# RuvC and a two-helix minibinder: reading the edits one at a time

The target is the crossover junction endodeoxyribonuclease RuvC from Streptomycetaceae.

Target sequence: MPRSYLGIDQSYSGCAIVTYTPATGHTGVERFDFSPKTAGTGPQRLAHVHWTLREFFQAQHLTDTVGAVAFEGYAYGSKFKREEMGELGGVMRLALVQTWHPGLLHAVAPTTVKKYVTGSGRADKDKMLLAVYMRWKFEAPNHDVADAYTLARIAAHLDPELQVEPPELKFQQEVLDTVRGTKKSPRP

Starting binder: MRLSRRKLRELAKRFFRVLRDLGVSDRVEEEMAEMILRRLDDDGSTPRDWRRDYRRLERRNRRFFRRNRAALRAFRRFQREVRRAFRR

Predicted complex (target, then binder):
Amino acid sequence: MPRSYLGIDQSYSGCAIVTYTPATGHTGVERFDFSPKTAGTGPQRLAHVHWTLREFFQAQHLTDTVGAVAFEGYAYGSKFKREEMGELGGVMRLALVQTWHPGLLHAVAPTTVKKYVTGSGRADKDKMLLAVYMRWKFEAPNHDVADAYTLARIAAHLDPELQVEPPELKFQQEVLDTVRGTKKSPRP
Amino acid sequence: MRLSRRKLRELAKRFFRVLRDLGVSDRVEEEMAEMILRRLDDDGSTPRDWRRDYRRLERRNRRFFRRNRAALRAFRRFQREVRRAFRR
């Protein structure tokens, strides 16, 4: 039974969701514009985001089709953006919980995403696009989709019923250990 | 005289599109990708640094390039394009 994996780059102006199916190599890309022009402001913006994502996730039949979900973690650097990203992340997680039996939902730090594809946590947007293309032959239209694609590839390795071979590169293995929590100090 | 990161990305994308069309093996493509990604991290790379990398890669893959002249021509074209980009 082929499974798909979601990578989510959560952003108000360019939220990207990549659906990757290793068995076929198929990649689905969906982008959402949650800017104030499209989604409104304040609580109405959050309501619009939630409703839109919930409809999308319901249409994907996630419980039947998806083995794991990875999303970019909360910290984006500047303090003033942290609150807005927390609200977006909360709404996105709510929509997932309502539409997908609690599976393997993984938060992945931005530096970890960059390390997985480039070997360095400090890759800029342009290096990410090129590295995703050179490693996986995927032409992402922008960095949001490149990040989401990388997250989907990571998610595929986090399914307890593994559908993919382990990655060959040592830094990729290190990233998976970090995401699984086994590299530092695993506790019972 | 520094190599523009934007220009290098454009050149690398064109080069890898050609390699894909030629069916170059995953191992050879990965070696080329690692070379390019390493130099993207090093803003101080010089034409001499790149030439050293090219010679090493061609030597490690001599048999492959002997059997795949189209891939060698594509790689040599990439080398020339990078060299020209340094003149900006």

Structures and outcomes here are computed, not measured: each effect rests on how a structure prediction model rates the interface.

## R5K + F16L

Tell me plainly: starting from the original binder, our first reference, does R5K + F16L help or harm binding?

Result: It harms, and the predicted loss is large. Both residues sit on the binder's first helix. In the reference, Arg5 forms a salt bridge with the target's Asp124, and Phe16 packs on the target's Tyr133 and Met134. In the mutant, neither new side chain settles into a dependable position. Lys5 keeps the positive charge, so the lost aromatic ring is perhaps the likelier problem, but the pair cannot separate the two. The reference stays.

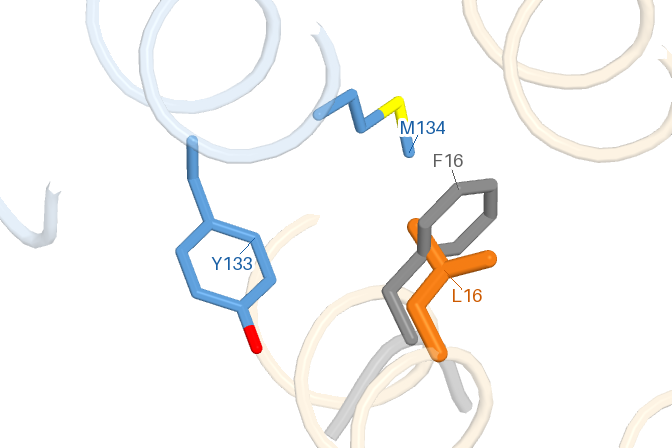
F16L on the binder, with the old side chain in gray, the new one in orange and the target's Tyr133 and Met134 in blue. In every panel, a dashed line is a polar contact in that particular model; the text follows the consensus of the predictions, so the two can differ.

## K13P + F16I

How would you characterise the impact of K13P + F16I on the bound state?

Result: The bound state is predicted to be strongly destabilised. Lys13, also on helix 1, only grazes the target's Leu130, Tyr133 and Glu139, while Phe16 packs on Tyr133 and Met134. With both swaps in place, the model offers no reliable placement for either residue. Proline disfavours the middle of a helix, which may explain part of the loss, though Ile16 also gives up the ring. The reference is unchanged.

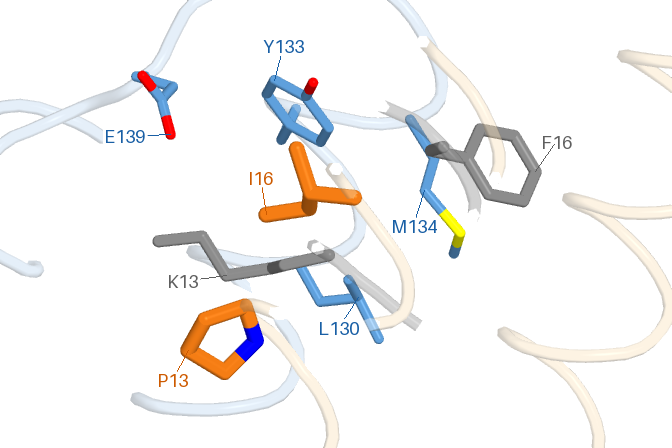
K13P and F16I laid onto the earlier design's pose, with the target's Leu130, Tyr133, Met134 and Glu139.

## A12L + R20G

If the binder carried A12L + R20G, would its binding to the target get stronger?

Result: No, it is predicted to stay about the same. On helix 1, Ala12 packs on the target's Leu130; Leu12 is larger and reaches Met134 as well. Arg20 lightly touches the target's Tyr133 and Lys137, and Gly20 has no steady contact. Elsewhere, the binder's Arg5 gains packing on Asp126 and Lys127, while Arg17 loses its salt bridge with Glu139. These gains and losses may roughly cancel. Neither swap is carried forward.

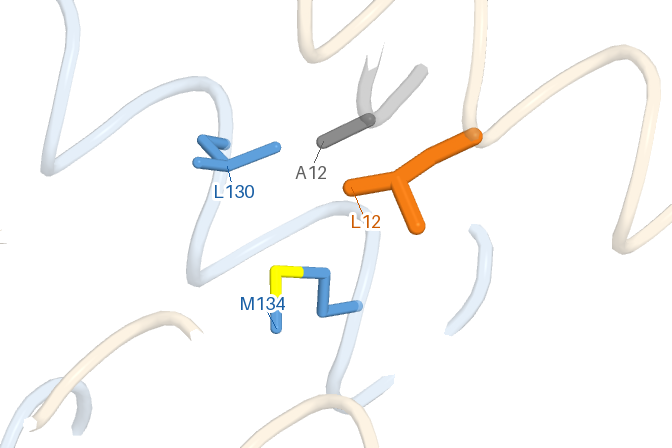
A12L on the binder, with the target's Leu130 and Met134.

## F16A

May I ask whether the F16A mutant binds the target less or more avidly than the reference?

Result: Less avidly, by a plain margin in the prediction. This time position 16 changes alone. Phe16 lies against the target's Tyr133 and Met134; Ala16 has no dependable pose there. The likely reason is size: a methyl group cannot cover the surface that an aromatic ring does. Phe16 remains in the reference.

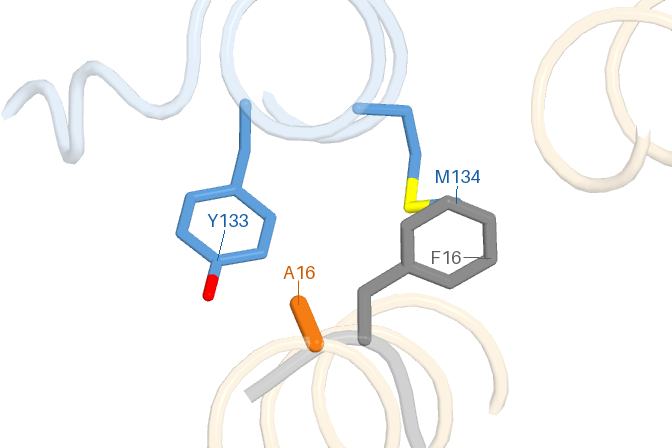
F16A on the binder, with the target's Tyr133 and Met134.

## E30N

Tell me plainly whether E30N helps or harms the binder's binding.

Result: It helps, and the predicted gain is large. On helix 2, Glu30 makes a salt bridge with the target's Arg135. Asn30 gives up that charge pairing but hydrogen-bonds to both Arg135 and Glu168, and packs on Leu169. A neutral, polar side chain probably suits a spot shared by a positive and a negative residue. One blemish appears: the binder's Asp26 now lies close to Glu168, and both are negative. E30N joins the reference.

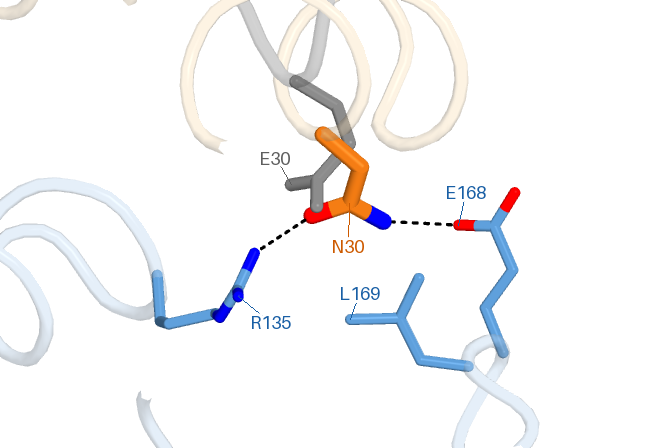
E30N on the binder, with the target's Arg135, Glu168 and Leu169.

## K13Y + D26Q

How would you characterise the impact of K13Y + D26Q on the bound state?

Result: The bound state is predicted to be plainly stabilised. Lys13 packs on the target's Tyr133 and forms a salt bridge with Glu139. Tyr13 trades that for packing on Leu130 and Tyr133, plus a hydrogen bond to the backbone of Leu130. On helix 2, Asp26 sits near Glu168, while Gln26 hydrogen-bonds to the backbone of Arg135. Removing the clash of like charges plausibly helps, but the two swaps share the credit. Both enter the reference.

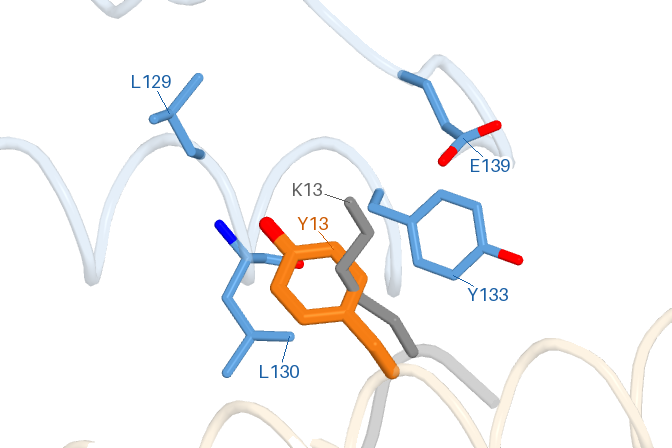
K13Y on the binder, with the target's Leu129, Leu130, Tyr133 and Glu139.

## L37F

If the binder carried L37F, would its binding to the target get stronger?

Result: No, it is predicted to weaken greatly. Leu37, on helix 2, packs on the target's Lys127, Ala131 and Met134. Phe37 is just as greasy, yet the model finds no trustworthy position for it. Since the chemistry is so similar, size is the natural suspect: the ring may be too bulky for the space that leucine fills. The reference keeps Leu37.

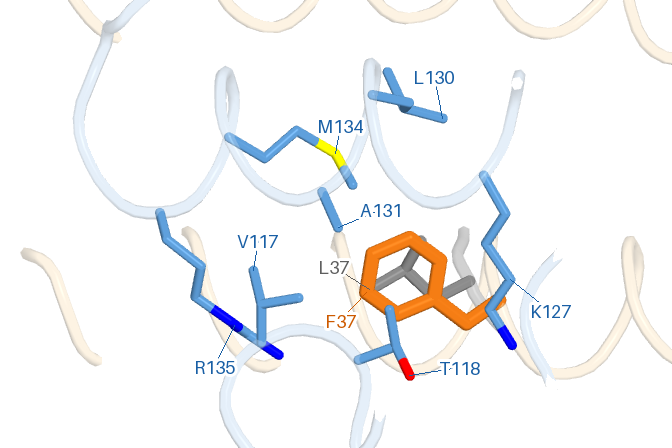
L37F on the binder, with nearby target residues including Lys127, Ala131 and Met134.

## F16K + E29K

May I ask whether the F16K + E29K mutant binds less or more avidly than the reference?

Result: Far less avidly, according to the prediction. Phe16 packs on the target's Tyr133 and Met134, and Glu29, on helix 2, forms a salt bridge with Lys137. Neither replacement lysine holds a clear pose. Lys29 would bring a positive charge towards another positive charge, a probable cost, while Lys16 removes the ring. How the damage divides between them is unknown. Neither swap is kept.

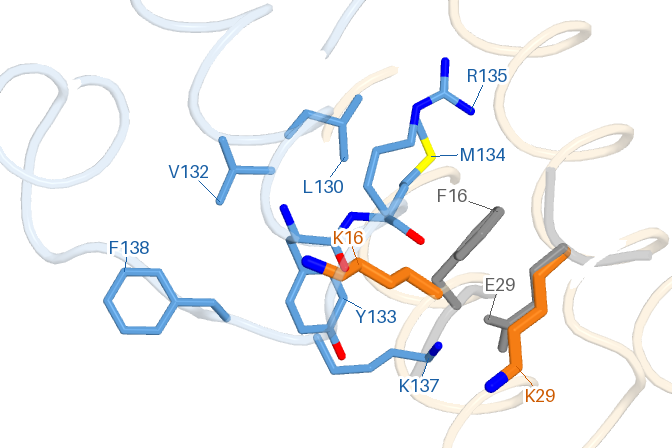
F16K and E29K laid onto the earlier design's pose, with nearby target residues including Tyr133, Met134 and Lys137.

## Y13Q + F16E

Tell me plainly whether Y13Q + F16E helps or harms the binder's binding.

Result: It harms, with a large predicted drop. Tyr13 packs on the target's Leu130 and Tyr133 and hydrogen-bonds to the backbone of Leu130; Phe16 packs on Tyr133 and Met134. The mutant replaces two neighbouring aromatics on helix 1 with polar side chains, and neither is placed with confidence. Losing so much nonpolar surface is a reasonable explanation, though the pair does not show what Y13Q does alone. The reference stands.

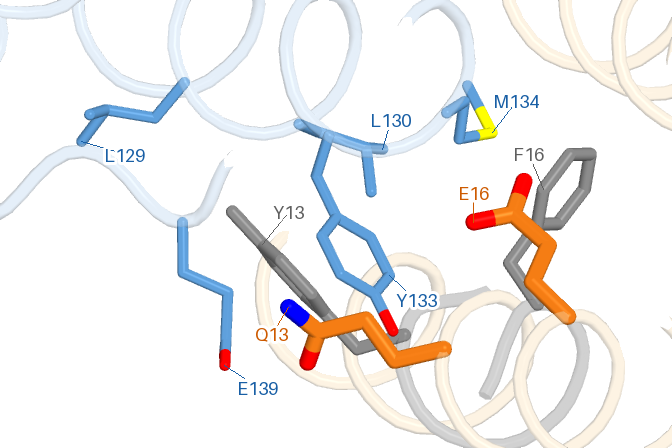
Y13Q and F16E laid onto the earlier design's pose, with the target's Leu129, Leu130, Tyr133, Met134 and Glu139.

## R5S

How would you characterise the impact of R5S on the bound state?

Result: The bound state is predicted to be plainly destabilised. Arg5 has a salt bridge with the target's Asp124; Ser5 still manages a hydrogen bond to it, but carries no charge. The whole binder also shifts. Its Leu8 gains packing on Leu130, while Tyr13 loses the hydrogen bond to that residue's backbone and Asn30 loses its bond to Arg135. The missing positive charge is the simplest explanation. Arg5 stays in the reference.

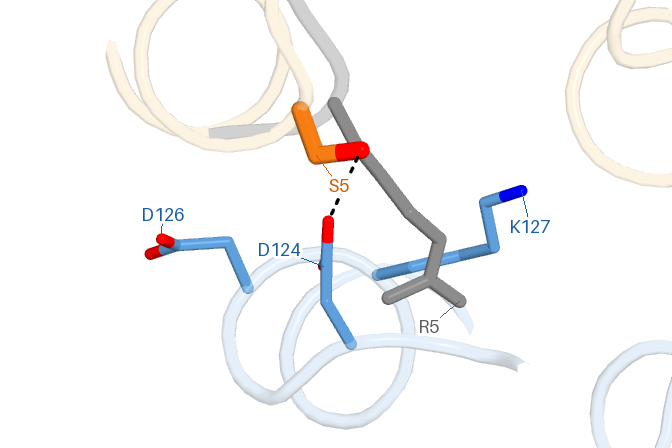
R5S, with the old binder laid onto the new pose and the target's Asp124, Asp126 and Lys127.

## R27K + I36Q

If the binder carried R27K + I36Q, would its binding to the target get stronger?

Result: No, it is predicted to weaken greatly. Both positions are on helix 2. Arg27 makes only slight contact with the target's Glu168, and Ile36 packs on Met134. Neither new side chain finds a definite place. Lys27 preserves the charge, whereas Gln36 sets a polar group against a greasy methionine, so the second swap looks the more costly. That remains a guess, as the two come together. The reference is unchanged.

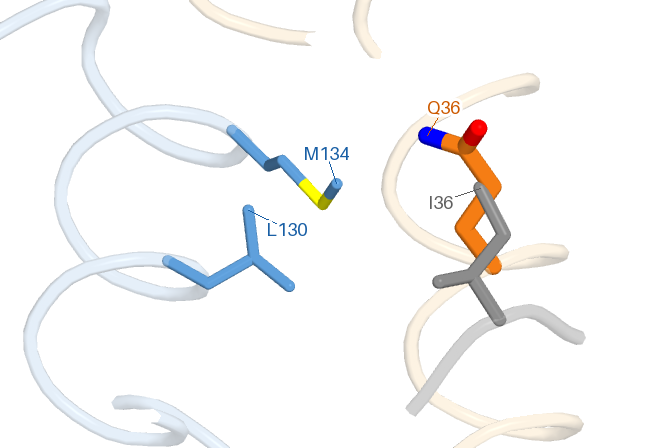
I36Q on the binder, with the target's Leu130 and Met134.

## R9N

May I ask whether the R9N mutant binds the target less or more avidly than the reference?

Result: Equally avidly, or nearly so, in the prediction. Arg9, on helix 1, packs on the target's Asp126 and forms a salt bridge with it. Asn9 merely brushes Asp126 and Leu130. A visible salt bridge disappears at almost no predicted cost, and the contacts do not explain why. Perhaps this one contributes little. The reference retains Arg9.

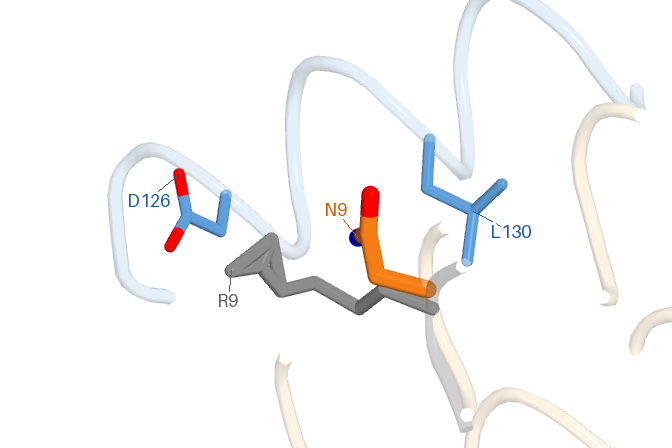
R9N on the binder, with the target's Asp126 and Leu130.

## A33D

Tell me plainly whether A33D helps or harms the binder's binding.

Result: It harms, and the predicted loss is large. Ala33, on helix 2, packs on the target's Met134. Asp33 still does so, and even adds a salt bridge with Lys137. Yet the binder's Ala12 loses its packing on Leu130, and Tyr13 its hydrogen bond to that residue's backbone. A charge pressed against a nonpolar side chain may cost more than the new salt bridge returns. Ala33 stays.

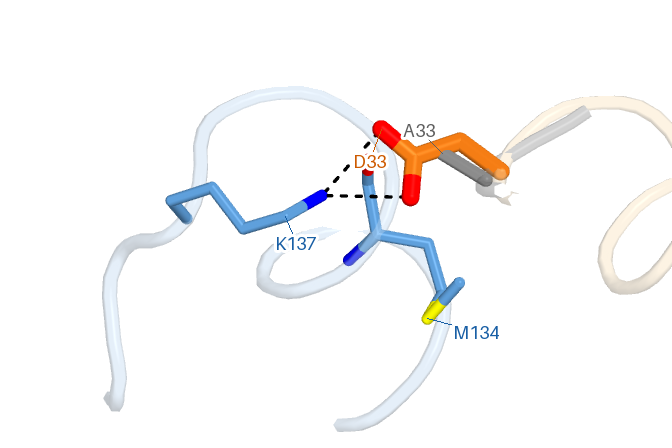
A33D, with the old binder laid onto the new pose and the target's Met134 and Lys137.

## E29L + E34N

How would you characterise the impact of E29L + E34N on the bound state?

Result: The bound state is predicted to be plainly stabilised. Both swaps are on helix 2, and both remove a salt bridge: Glu29 pairs with the target's Lys137, Glu34 with Arg135. Leu29 makes only light contact with Met134, Arg135 and Lys137, while Asn34 hydrogen-bonds to Arg135. The binder's Arg27 now packs on Glu168. These contacts do not clearly account for the gain, and neither swap can claim it alone. Both join the reference.

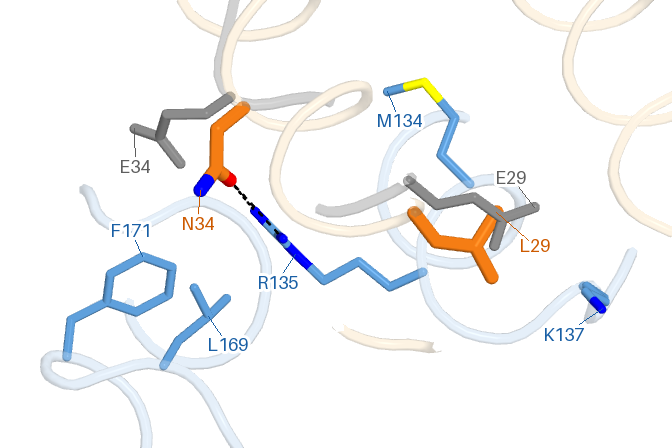
E29L and E34N on the binder, with the target's Met134, Arg135, Lys137, Leu169 and Phe171.

## L29T

If the binder carried L29T, would its binding to the target get stronger?

Result: No, it is predicted to stay about the same. Leu29 lies loosely near the target's Met134, Arg135 and Lys137; Thr29 packs on Arg135. Leucine is greasy and threonine is smaller and partly polar, yet the outcome hardly moves. Presumably the side chain at this position is not held tightly enough for the difference to matter. The reference keeps Leu29.

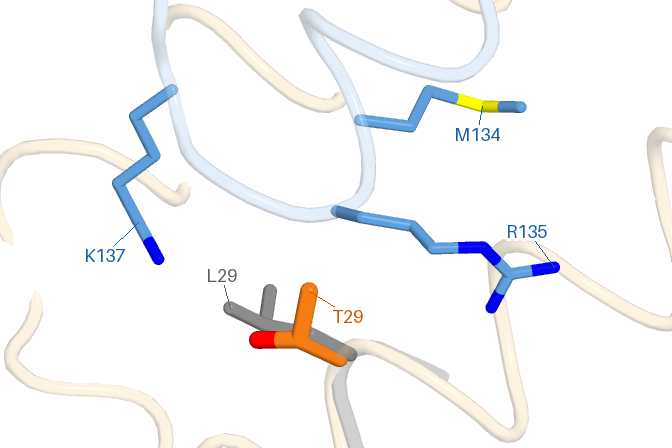
L29T on the binder, with the target's Met134, Arg135 and Lys137.

## F16L + N30L

May I ask whether the F16L + N30L mutant binds less or more avidly than the reference?

Result: Far less avidly, as predicted. Phe16 packs on the target's Tyr133 and Met134; Asn30 hydrogen-bonds to Arg135 and Glu168 and packs on Leu169. Neither leucine is given a firm position. Leu30 cannot form side-chain hydrogen bonds, and Leu16 lacks the ring, so both may contribute. The reference is not replaced.

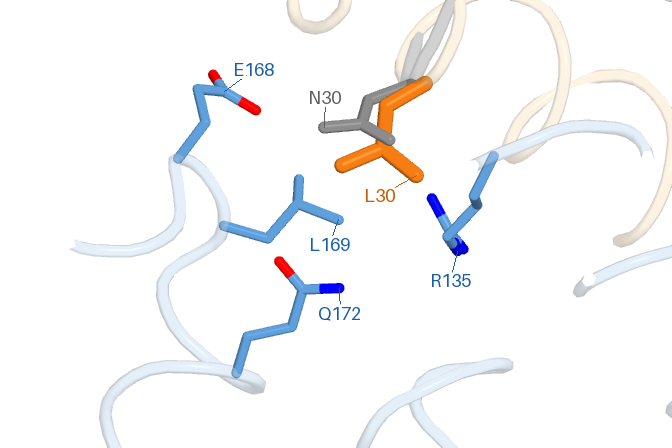
N30L laid onto the earlier design's pose, with the target's Arg135, Glu168, Leu169 and Gln172.

## The design that remains

The overall best is the reference carrying K13Y + D26Q + E29L + E30N + E34N, predicted to bind far better than the starting binder.

Final binder: MRLSRRKLRELAYRFFRVLRDLGVSQRVLNEMANMILRRLDDDGSTPRDWRRDYRRLERRNRRFFRRNRAALRAFRRFQREVRRAFRR

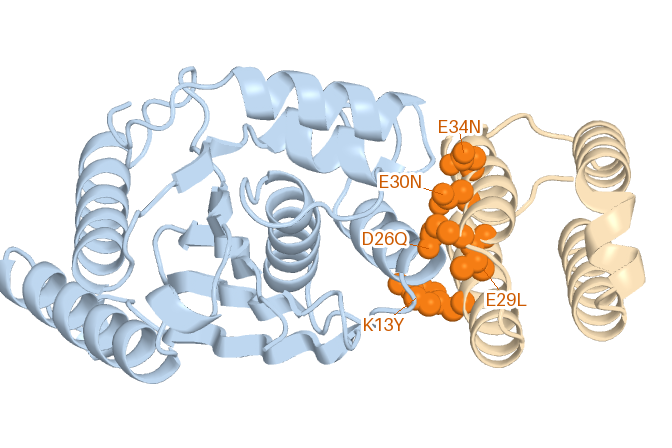
The whole final complex, target in pale blue and binder in pale orange, with the side chains that differ from the start as orange spheres.

## What this target wants from a binder

The predictions favor a nonpolar centre with polar contacts around it. At the centre lies the target's Met134. Position 16 of the binder calls for phenylalanine: alanine alone weakens the prediction, and leucine, isoleucine, lysine and glutamate all appear in mutants that fare far worse, though always with a second swap. Position 37 favors leucine over bulkier phenylalanine, and position 33 favors small, uncharged alanine over aspartate. Isoleucine at 36 looks valuable, but its only test is shared.

Around Arg135 and Glu168, neutral polar side chains do well. Asparagine at 30 has the clearest support. Glutamine at 26 and asparagine at 34 fit the same pattern, as does tyrosine at 13 beside Leu130 and Tyr133, but each arrived with a partner. Position 5 favors arginine over serine opposite Asp124.

Not every contact matters equally. Position 9 tolerates losing its salt bridge, and position 29 accepts leucine or threonine alike. What to avoid, then, is a charge against Met134, a like charge near Glu168 or Lys137, and the assumption that one more salt bridge must mean stronger predicted binding.